The site on this target, a LynD/TruD winged helix-turn-helix-like domain-containing protein from Microcystis, posed a problem of mixed chemistry. Aromatic and aliphatic side chains lay exposed along its helices, beside a pair of aspartates, and a 77-residue minibinder had to cover the greasy surface while accommodating the charges.

Target sequence: MFNQLDWNPAYSIETLEPNTVFFLSERESICFQEPLYYRLVRLIDGQRNLDEIIDILQLEFLQNQEINPNNPNSFAVIINYSLAIQKAIFQLYKQGFLLEKKELLPSNLAILCHHLQVSQSQAFERLS

Starting binder: SEEEVERALAEAREELSGEEREQFEAELPDFREYARAILEMLRWFTSDPEERVAILRARLLAGFRRFNRNAARAARQ

Modelled complex:
């Protein structure tokens, strides 16, 4: 599940510190003011899977919150943060802002994803 | 469904042994709630209940092992 995540190239993504993200396209401009989305835009680069993203964010969370991992209540806090990360990624995927590069697709959908990421001249050369 | 949740929990437990299994069982209520939430997302992702259970089992094991790894790293600080 989510072995390689990358942003839908139909959107231009802009960020403003500390927590603002814009998804800009020909049809729409959508703004989120969410620290988690801001971090995800900076972490998702087409090279990371879901587990790598969760691991980075969870370790940052543990270090910044000074949570005692031996405290039983700490487990619930940590696992709930992991869940929040996964919910955010799933929502971005469901809404079409985020894609999976090697998603298990019929070949016509794989070609469509390729066209969205490749210039017209490159795509034309490969099809001819 | 609750059947898919409990099956994935049981299968994840079977892949663990010794102290890891005991630790997993100690946190089972929290893992059950985590599994329920992940399953809701998986219903959108696939209609195959066997695929959902397999993915859910993998997510449970990954989450458990990550918690242990990152807890050890944080303790060294």
């Amino acid at each position: 599940m989510f072995n390689q995540l990358d942003w839908n190239p139909a959107y231009s993504i802009e960020t403003l510190e500390p927590n603002t993200v814009f998804f800009l396209s020909e049809r729409e401009s959508i703004c989120f003011q969410e620290p988690l989305y801001y971090r995800l835009v900076r972490l998702i680069d087409g090279q990371r899977n879901l587990d790598e993203i969760i691991d980075i964010l969870q370790l940052e969370f543990l270090q910044n919150q000074e949570i005692n991992p031996n405290n039983p209540n700490s487990f619930a806090v940590i696992i709930n943060y992991s869940l929040a990360i996964q919910k955010a990624i799933f929502q971005l995927y469901k809404q079409g802002f985020l894609l999976e590069k090697k998603e298990l697709l019929p070949s016509n959908l794989a070609i469509l994803c390729h066209h969205l990421q490749v210039s017209q001249s490159q795509a034309f050369e490969r099809l001819s | 469904s609750e059947e898919e949740v409990e099956r994935a929990l049981a299968e994840a437990r079977e892949e663990l042994s010794g102290e890891e299994r005991e630790q997993f069982e100690a946190e089972l209520p929290d893992f059950r709630e985590y599994a329920r939430a992940i399953l809701e997302m998986l219903r959108w992702f696939t209609s195959d209940p066997e695929e959902r259970v397999a993915i859910l089992r993998a997510r449970l094991l990954a989450g458990f092992r990550r918690f242990n790894r990152n807890a050890a790293r944080a303790a060294r600080q």

At the start, binder helix 2 ran along the target from Phe75, past Leu83 and Gln86, to Phe90 and Tyr93. Helix 3 faced target Asp51 and Asp55 and also reached Phe75. Each round made substitutions in the reference, the best binder so far, and was judged against it. All structures and outcomes here were predicted computationally, and none was tested by experiment.

## Round 1: F31Y and R59Y

Binder Phe31 lay against target Phe75, while Arg59 touched Leu50 and formed a salt bridge with Asp51. After F31Y and R59Y, the predicted complex stayed about as stable as before, and the starting design remained the reference. Tyr31 added target Ile79, and Tyr59 lay against Met1 and Leu50. Binder Arg69 picked up Asp51, which may have offset the lost bridge.

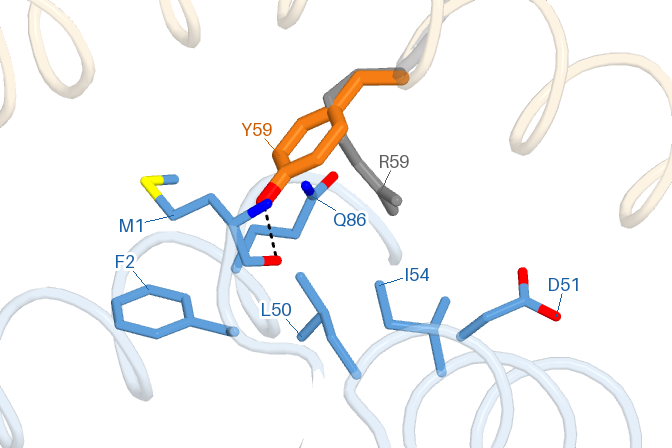
R59Y near target Met1, Leu50 and Asp51, with the old side chain in gray, the new one in orange and target residues in blue. Dashes in these pictures mark polar contacts in a single prediction; the text goes by what most predictions agree on, which may be fewer bonds.

## Round 2: E27R, R59L and R66N

Binder Glu27 touched target Phe75. Arg59 and Arg66 both paired with target Asp51, and Arg66 also lay along Ile54, Asp55 and Gln58. In silico, E27R, R59L and R66N lowered affinity sharply and were dropped. No reliable pose emerged, so there were no contacts to read. Removing two positive charges opposite the aspartates was a plausible cause.

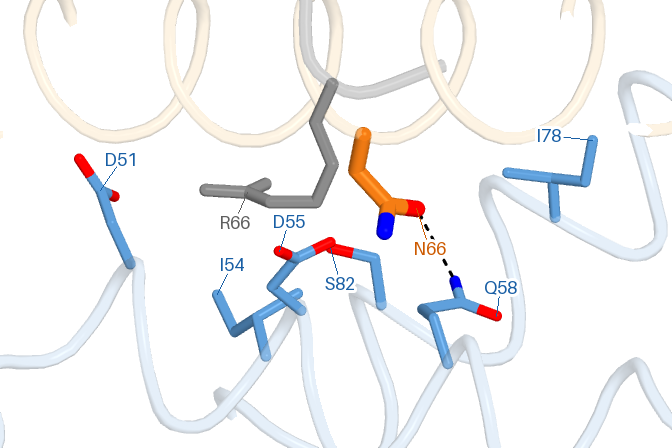
R66N beside target Asp51, Ile54, Asp55 and Gln58.

## Round 3: Y34R, W44V and A62P

Binder Tyr34 covered target Ile79 and Leu83 and hydrogen-bonded to Gln86. Trp44 lay on Phe90, Tyr93 and Lys94, and Ala62 grazed Asp51. In the Y34R, W44V, A62P variant, predicted recognition of the target was far poorer, and the reference stood. The binder could not be placed with confidence. Losing either aromatic ring could have been responsible, as could a proline disrupting helix 3.

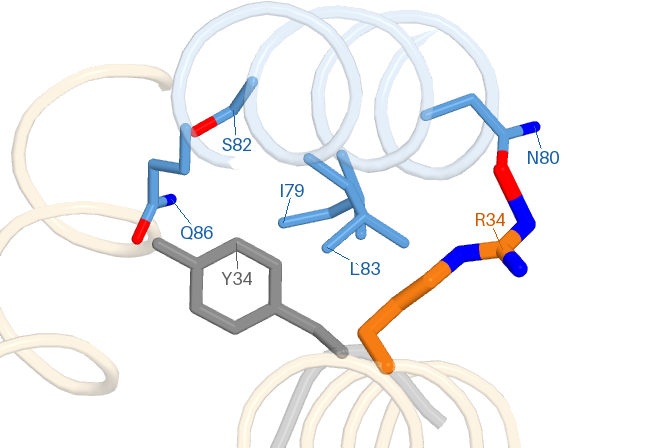
Y34R beside target Ile79, Leu83 and Gln86.

## Round 4: F31L and W44Y

Binder Phe31 rested on target Phe75, and Trp44 on Phe90, Tyr93 and Lys94. With F31L and W44Y, the binder's modelled hold tightened, and this variant became the reference. Both new residues kept their predecessors' partners. Binder Phe45 gained target Phe90, while Ile38 lost Gln86 and Ile55 lost Met1. Smaller side chains may have let helix 2 settle better, but the contacts did not clearly explain the gain or assign it to either substitution.

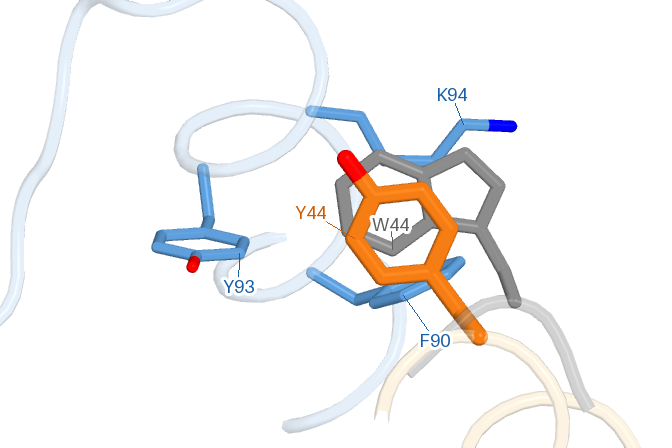
W44Y against target Phe90, Tyr93 and Lys94.

## Round 5: R57A and A71R

Binder Arg57 had no lasting contact with the target, and Ala71 touched target Pro69. For the R57A, A71R variant, the computed strength of binding persisted, so the reference was kept. Ala57 stayed clear of the target, and Arg71 only brushed target Leu62. Neither position seemed to contribute much.

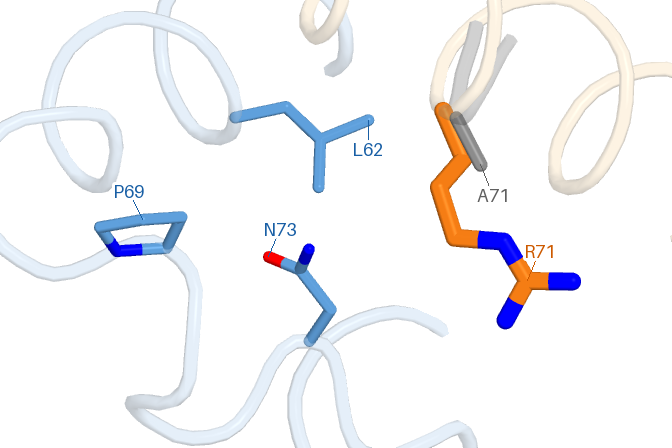
A71R near target Leu62 and Pro69.

## Round 6: D30H, N70Y and A71R

Binder Asp30 touched target Phe75 and Ala76, and Ala71 touched Pro69. Binder Asn70 hydrogen-bonded to target Asp55 and Gln58 and lay against Leu59. The D30H, N70Y, A71R variant was predicted to be a better binder than the reference and replaced it, carrying all three substitutions forward.

His30 and Arg71 kept the old partners. Tyr70 retained a hydrogen bond to target Asp55 while spreading over Gln58, Leu59, Leu62, Pro69 and Ile78, and binder Ala74 also reached Pro69. Tyrosine suited this mixed surface, offering a ring to the hydrocarbon and a hydroxyl to the acid. It was the likeliest source of the gain, although it was not tested alone.

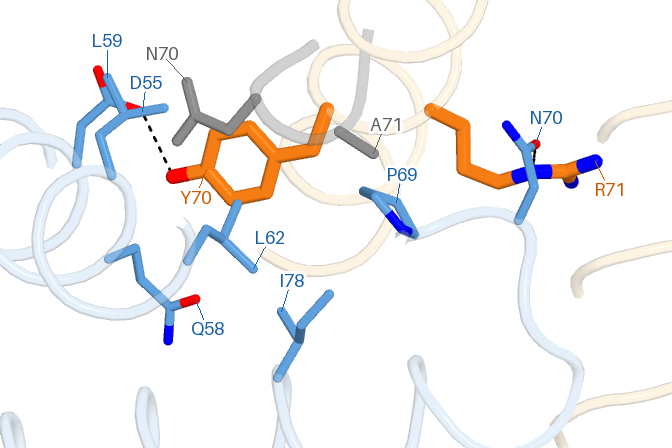
N70Y and A71R among target Asp55, Gln58, Leu59, Leu62, Pro69 and Ile78.

## Round 7: A58D, R73A and A75N

Binder Ala58 made no steady contact, Arg73 lay on target Leu59, and Ala75 grazed target Asn70. After A58D, R73A and A75N, the modelled complex held about as well as before, and none was retained. Asp58 and Ala73 stayed off the target, while Asn75 hydrogen-bonded to target Asn70. These peripheral contacts were probably worth little, or their loss and gain cancelled.

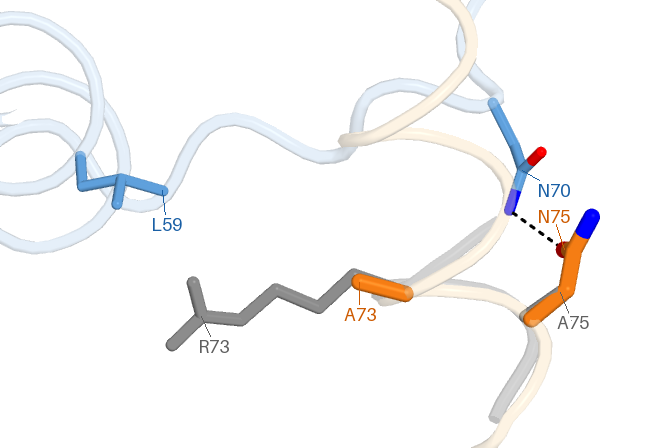
A75N and R73A near target Asn70 and Leu59.

## Round 8: H30W, A37W and M41F

Binder His30 touched target Phe75 and Ala76, Ala37 sat on Leu83, and Met41 lay across Gln86, Lys87 and Phe90. In silico, H30W, A37W and M41F cut affinity heavily and were discarded. Trp30 reached target Ile79, Trp37 spread from Leu83 to Phe90, and Phe41 shifted toward Met1, Phe2 and Tyr93. Meanwhile binder Glu27 and Leu31 lost Phe75, and Tyr34 lost Ile79. The added bulk probably levered helix 2 out of its seat.

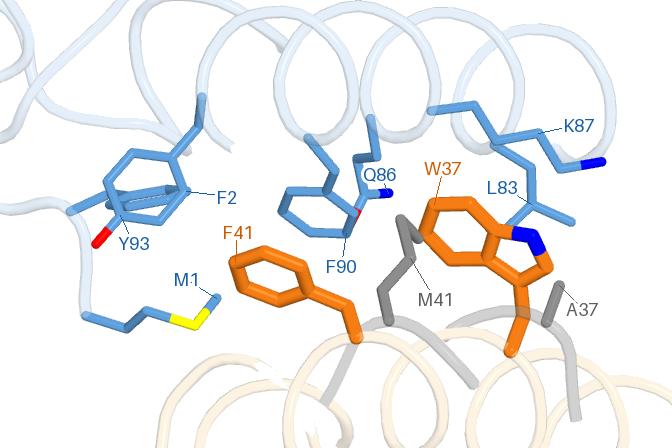
M41F and A37W among target Met1, Phe2, Leu83, Gln86, Lys87, Phe90 and Tyr93.

## Round 9: A37G and L61V

Binder Ala37 sat on target Leu83, and Leu61 had no regular partner on the target. In the A37G, L61V variant, computed recognition was poorer, and the reference stayed. Gly37 scarcely reached Leu83, Val61 remained off the interface, and binder Tyr70 and Ala74 lost target Pro69. The missing methyl may have mattered, but both new residues also favor helices less than those they replaced.

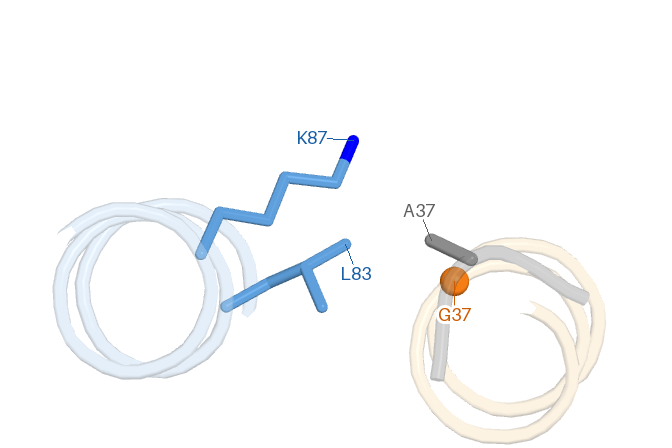
A37G opposite target Leu83 and Lys87.

## Round 10: I55L, R59Y and R66E

Binder Ile55 grazed target Met1. Arg59 and Arg66 bridged to Asp51, with Arg66 also touching Ile54. With I55L, R59Y and R66E, the predicted hold loosened, and the variant was set aside. Leu55 left the target, Tyr59 hydrogen-bonded to the backbone of target Met1, and Glu66 sat close to Asp55. Since R59Y had been tolerated in round 1, repulsion from Glu66, with both arginine bridges gone, was the likelier explanation.

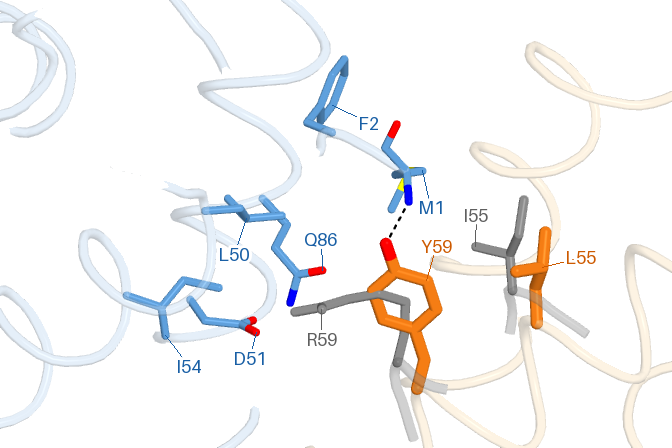
R59Y and I55L near target Met1, Leu50 and Asp51.

## Round 11: L31R, Y34L and F64Y

Binder Leu31 and Phe64 both touched target Phe75, while Tyr34 covered Ile79 and Leu83 and bonded to Gln86. For the L31R, Y34L, F64Y variant, the predicted strength of binding shrank greatly, and the reference stood. Arg31 barely reached Phe75, and Tyr64 left it. Leu34 kept the hydrophobic contacts but had no hydroxyl for Gln86. Uncovering Phe75 and losing that hydrogen bond could both have contributed.

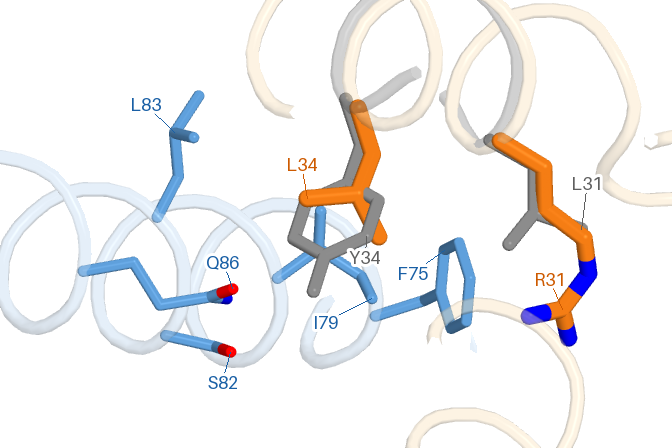
Y34L and L31R beside target Phe75, Ile79, Leu83 and Gln86.

## Round 12: H30R, I38L and F45Y

Binder His30 touched target Phe75 and Ala76, Ile38 touched Leu83 and Gln86, and Phe45 lay among Met1, Phe2, Phe90 and Tyr93. The H30R, I38L, F45Y variant was modelled as about as good a binder as the reference and did not displace it. Arg30 and Leu38 kept the same partners. Tyr45 gave up target Phe90 and gained a hydrogen bond to Glu100, apparently an even trade.

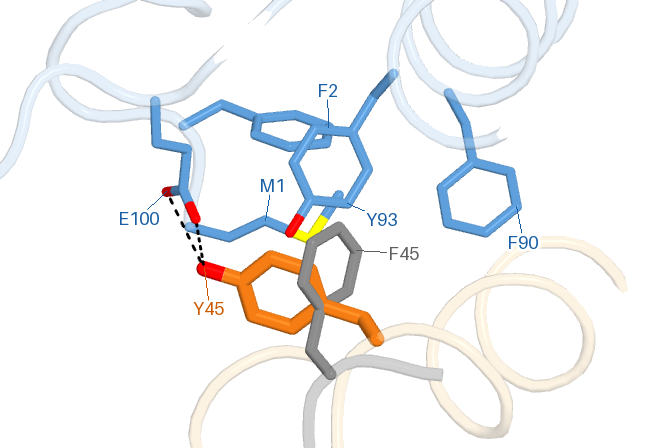
F45Y among target Met1, Phe2, Phe90, Tyr93 and Glu100.

## Round 13: M41Y, L42V and R71N

Binder Met41 spanned target Gln86, Lys87 and Phe90, Leu42 grazed Met1, and Arg71 touched Pro69. Owing to M41Y, L42V and R71N, the predicted complex weakened severely, and all were dropped. Tyr41 lost Gln86, Val42 left the target, and Asn71 still touched Pro69. Farther away, binder Phe64 lost target Phe75 and Tyr70 lost Pro69. As in round 8, a rigid ring at 41 may have fitted badly, though neither round isolated it.

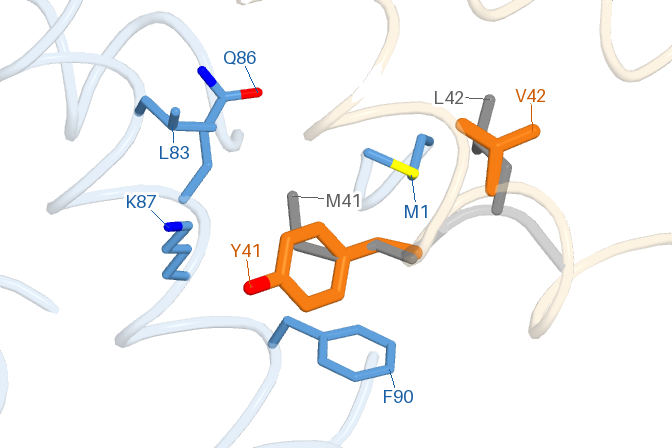
M41Y and L42V near target Met1, Gln86, Lys87 and Phe90.

## Round 14: M41I and A75N

Binder Met41 again started on target Gln86, Lys87 and Phe90, and Ala75 just reached target Asn70. In silico, M41I and A75N left affinity essentially unaltered and were not kept. Asn75 regained its hydrogen bond to target Asn70 without evident benefit. Ile41 held Lys87 and Phe90 but lost Gln86, just as Tyr41 had, so that loss alone was unlikely to explain round 13.

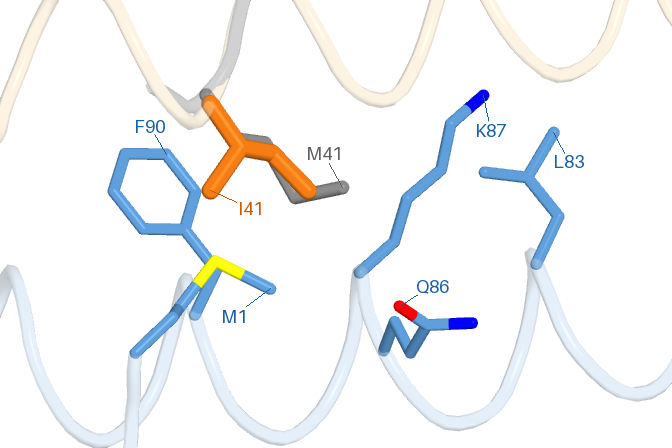
M41I beside target Gln86, Lys87 and Phe90.

## Round 15: M41I and R43A

Binder Met41 had the same partners, and Arg43 had no stable contact with the target. In the M41I, R43A variant, predicted recognition was intact, and the reference remained. Ile41 again lay on target Lys87 and Phe90, and Ala43 stayed clear. Binder Phe64 slipped off target Phe75 at no apparent cost. An aliphatic side chain seemed sufficient at 41.

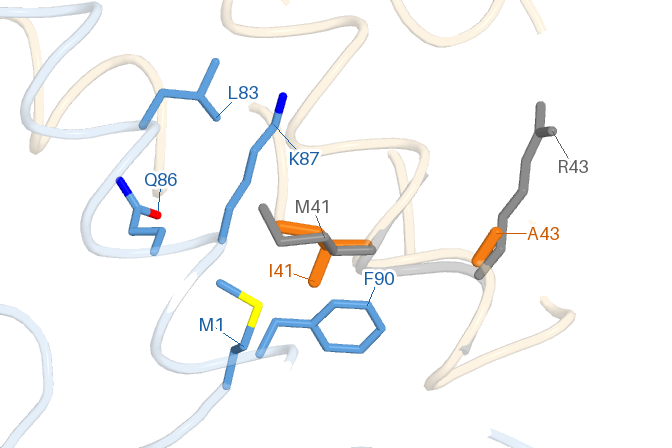
M41I and R43A, with target Leu83, Gln86, Lys87 and Phe90.

## Round 16: L31E, R66K and R73L

Binder Leu31 touched target Phe75, Arg66 bridged to Asp51 and touched Ile54, and Arg73 lay on Leu59. With L31E, R66K and R73L, the computed hold was about unchanged, as was the choice of reference. Glu31 still met Phe75, presumably through its methylenes, and Leu73 only brushed Leu59. Lys66 preserved both the salt bridge and the Ile54 contact, suggesting that a long, positive side chain was what counted there.

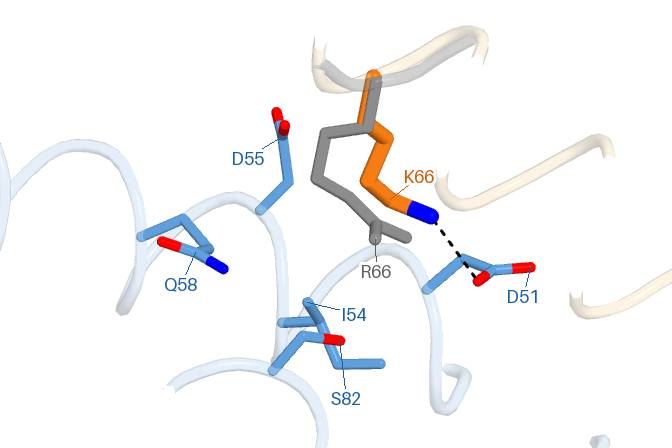
R66K beside target Asp51, Ile54 and Asp55.

## Round 17: L31H, F67E and A74L

Binder Leu31 touched target Phe75, Phe67 lay on Phe75 and Ile78, and Ala74 touched Pro69. For the L31H, F67E, A74L variant, the modelled strength of binding fell steeply, and it was rejected. Leu74 kept Pro69, but His31 left the target, and binder Glu27 and His30 lost Phe75 too. Glu67 lay against target Phe75 and Ile79, where stripping water from a carboxylate was probably costly.

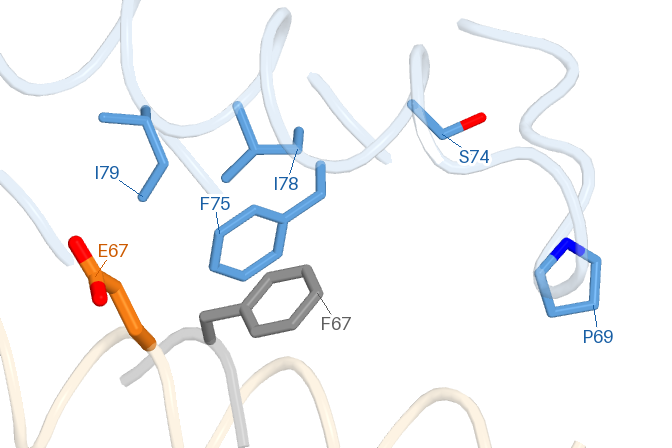
F67E among target Phe75, Ile78 and Ile79.

## Round 18: F64Y, R66V and R73L

Binder Phe64 touched target Phe75, Arg66 engaged Asp51 and Ile54, and Arg73 lay on Leu59. The F64Y, R66V, R73L variant was predicted to be a worse binder than the reference and was not kept. Tyr64 stayed on Phe75 and Leu73 grazed Leu59, but Val66 reached only Gln58. Binder Tyr70 also lost target Asp55, Gln58 and Leu59, bonding instead to the backbone of target Ile67. R73L had been tolerated earlier, so suspicion fell mainly on the lost charge at 66, though F64Y could not be cleared.

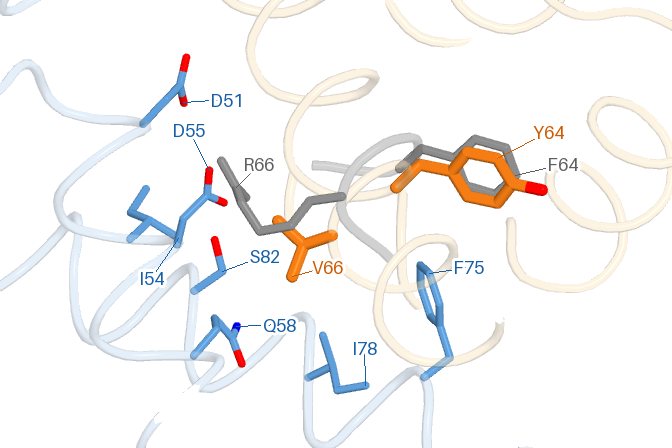
R66V and F64Y near target Asp51, Ile54, Gln58 and Phe75.

## Round 19: E15R and M41I

Binder Glu15, in helix 1, lay away from the interface, and Met41 spanned target Gln86, Lys87 and Phe90. After E15R and M41I, the predicted complex was about as stable as before, and the reference stood. Arg15 made no steady contact, Ile41 kept only Phe90, and binder Leu42 settled on target Met1. Hydrophobic contact with Phe90 was apparently enough for the isoleucine.

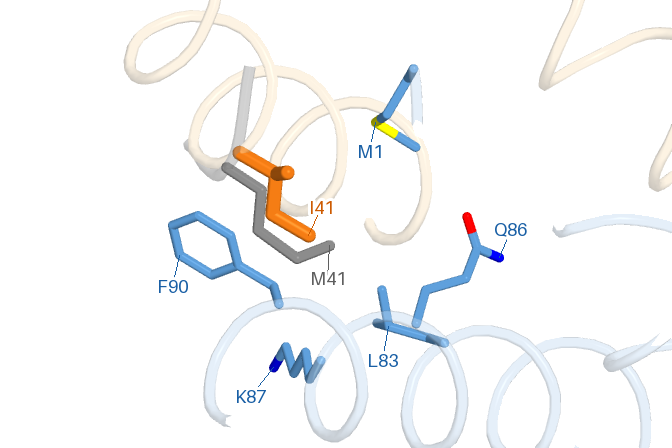
M41I near target Met1, Lys87 and Phe90.

## The best design and the target's preferences

The best design came from round 6 and carried D30H, F31L, W44Y, N70Y and A71R. It was predicted to bind far better than the starting design, with a confidently modelled interface.

Final binder: SEEEVERALAEAREELSGEEREQFEAELPHLREYARAILEMLRYFTSDPEERVAILRARLLAGFRRFNRYRARAARQ

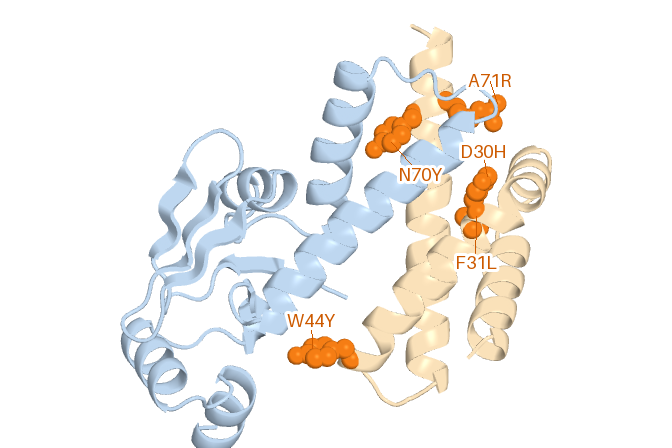
The whole final complex, with the target in pale blue, the binder in pale orange and side chains that differ from the start as orange spheres.

Because substitutions always came in groups, preferences at single positions remained inferences. Along binder helix 2, the predictions favored Tyr34 against target Ile79, Leu83 and Gln86, a small alanine at 37, aliphatic residues at 38 and 41, and aromatics at 44 and 45 around target Phe90 and Tyr93. They favored keeping target Phe75 covered, with Phe67 in place and some latitude at 30 and 31. On helix 3, they favored arginine or lysine at 66 for target Asp51, supported by Arg59 and Arg69 at the aspartates, and Tyr70 to join Asp55 to the neighboring hydrophobic surface.

The variants predicted to bind worse suggested what to avoid: rings at 37 or 41, glycine or proline within the helices, loss of Tyr34, a neutral or acidic residue at 66, and a carboxylate at 67. Extra hydrogen bonds at the rim brought no predicted gain.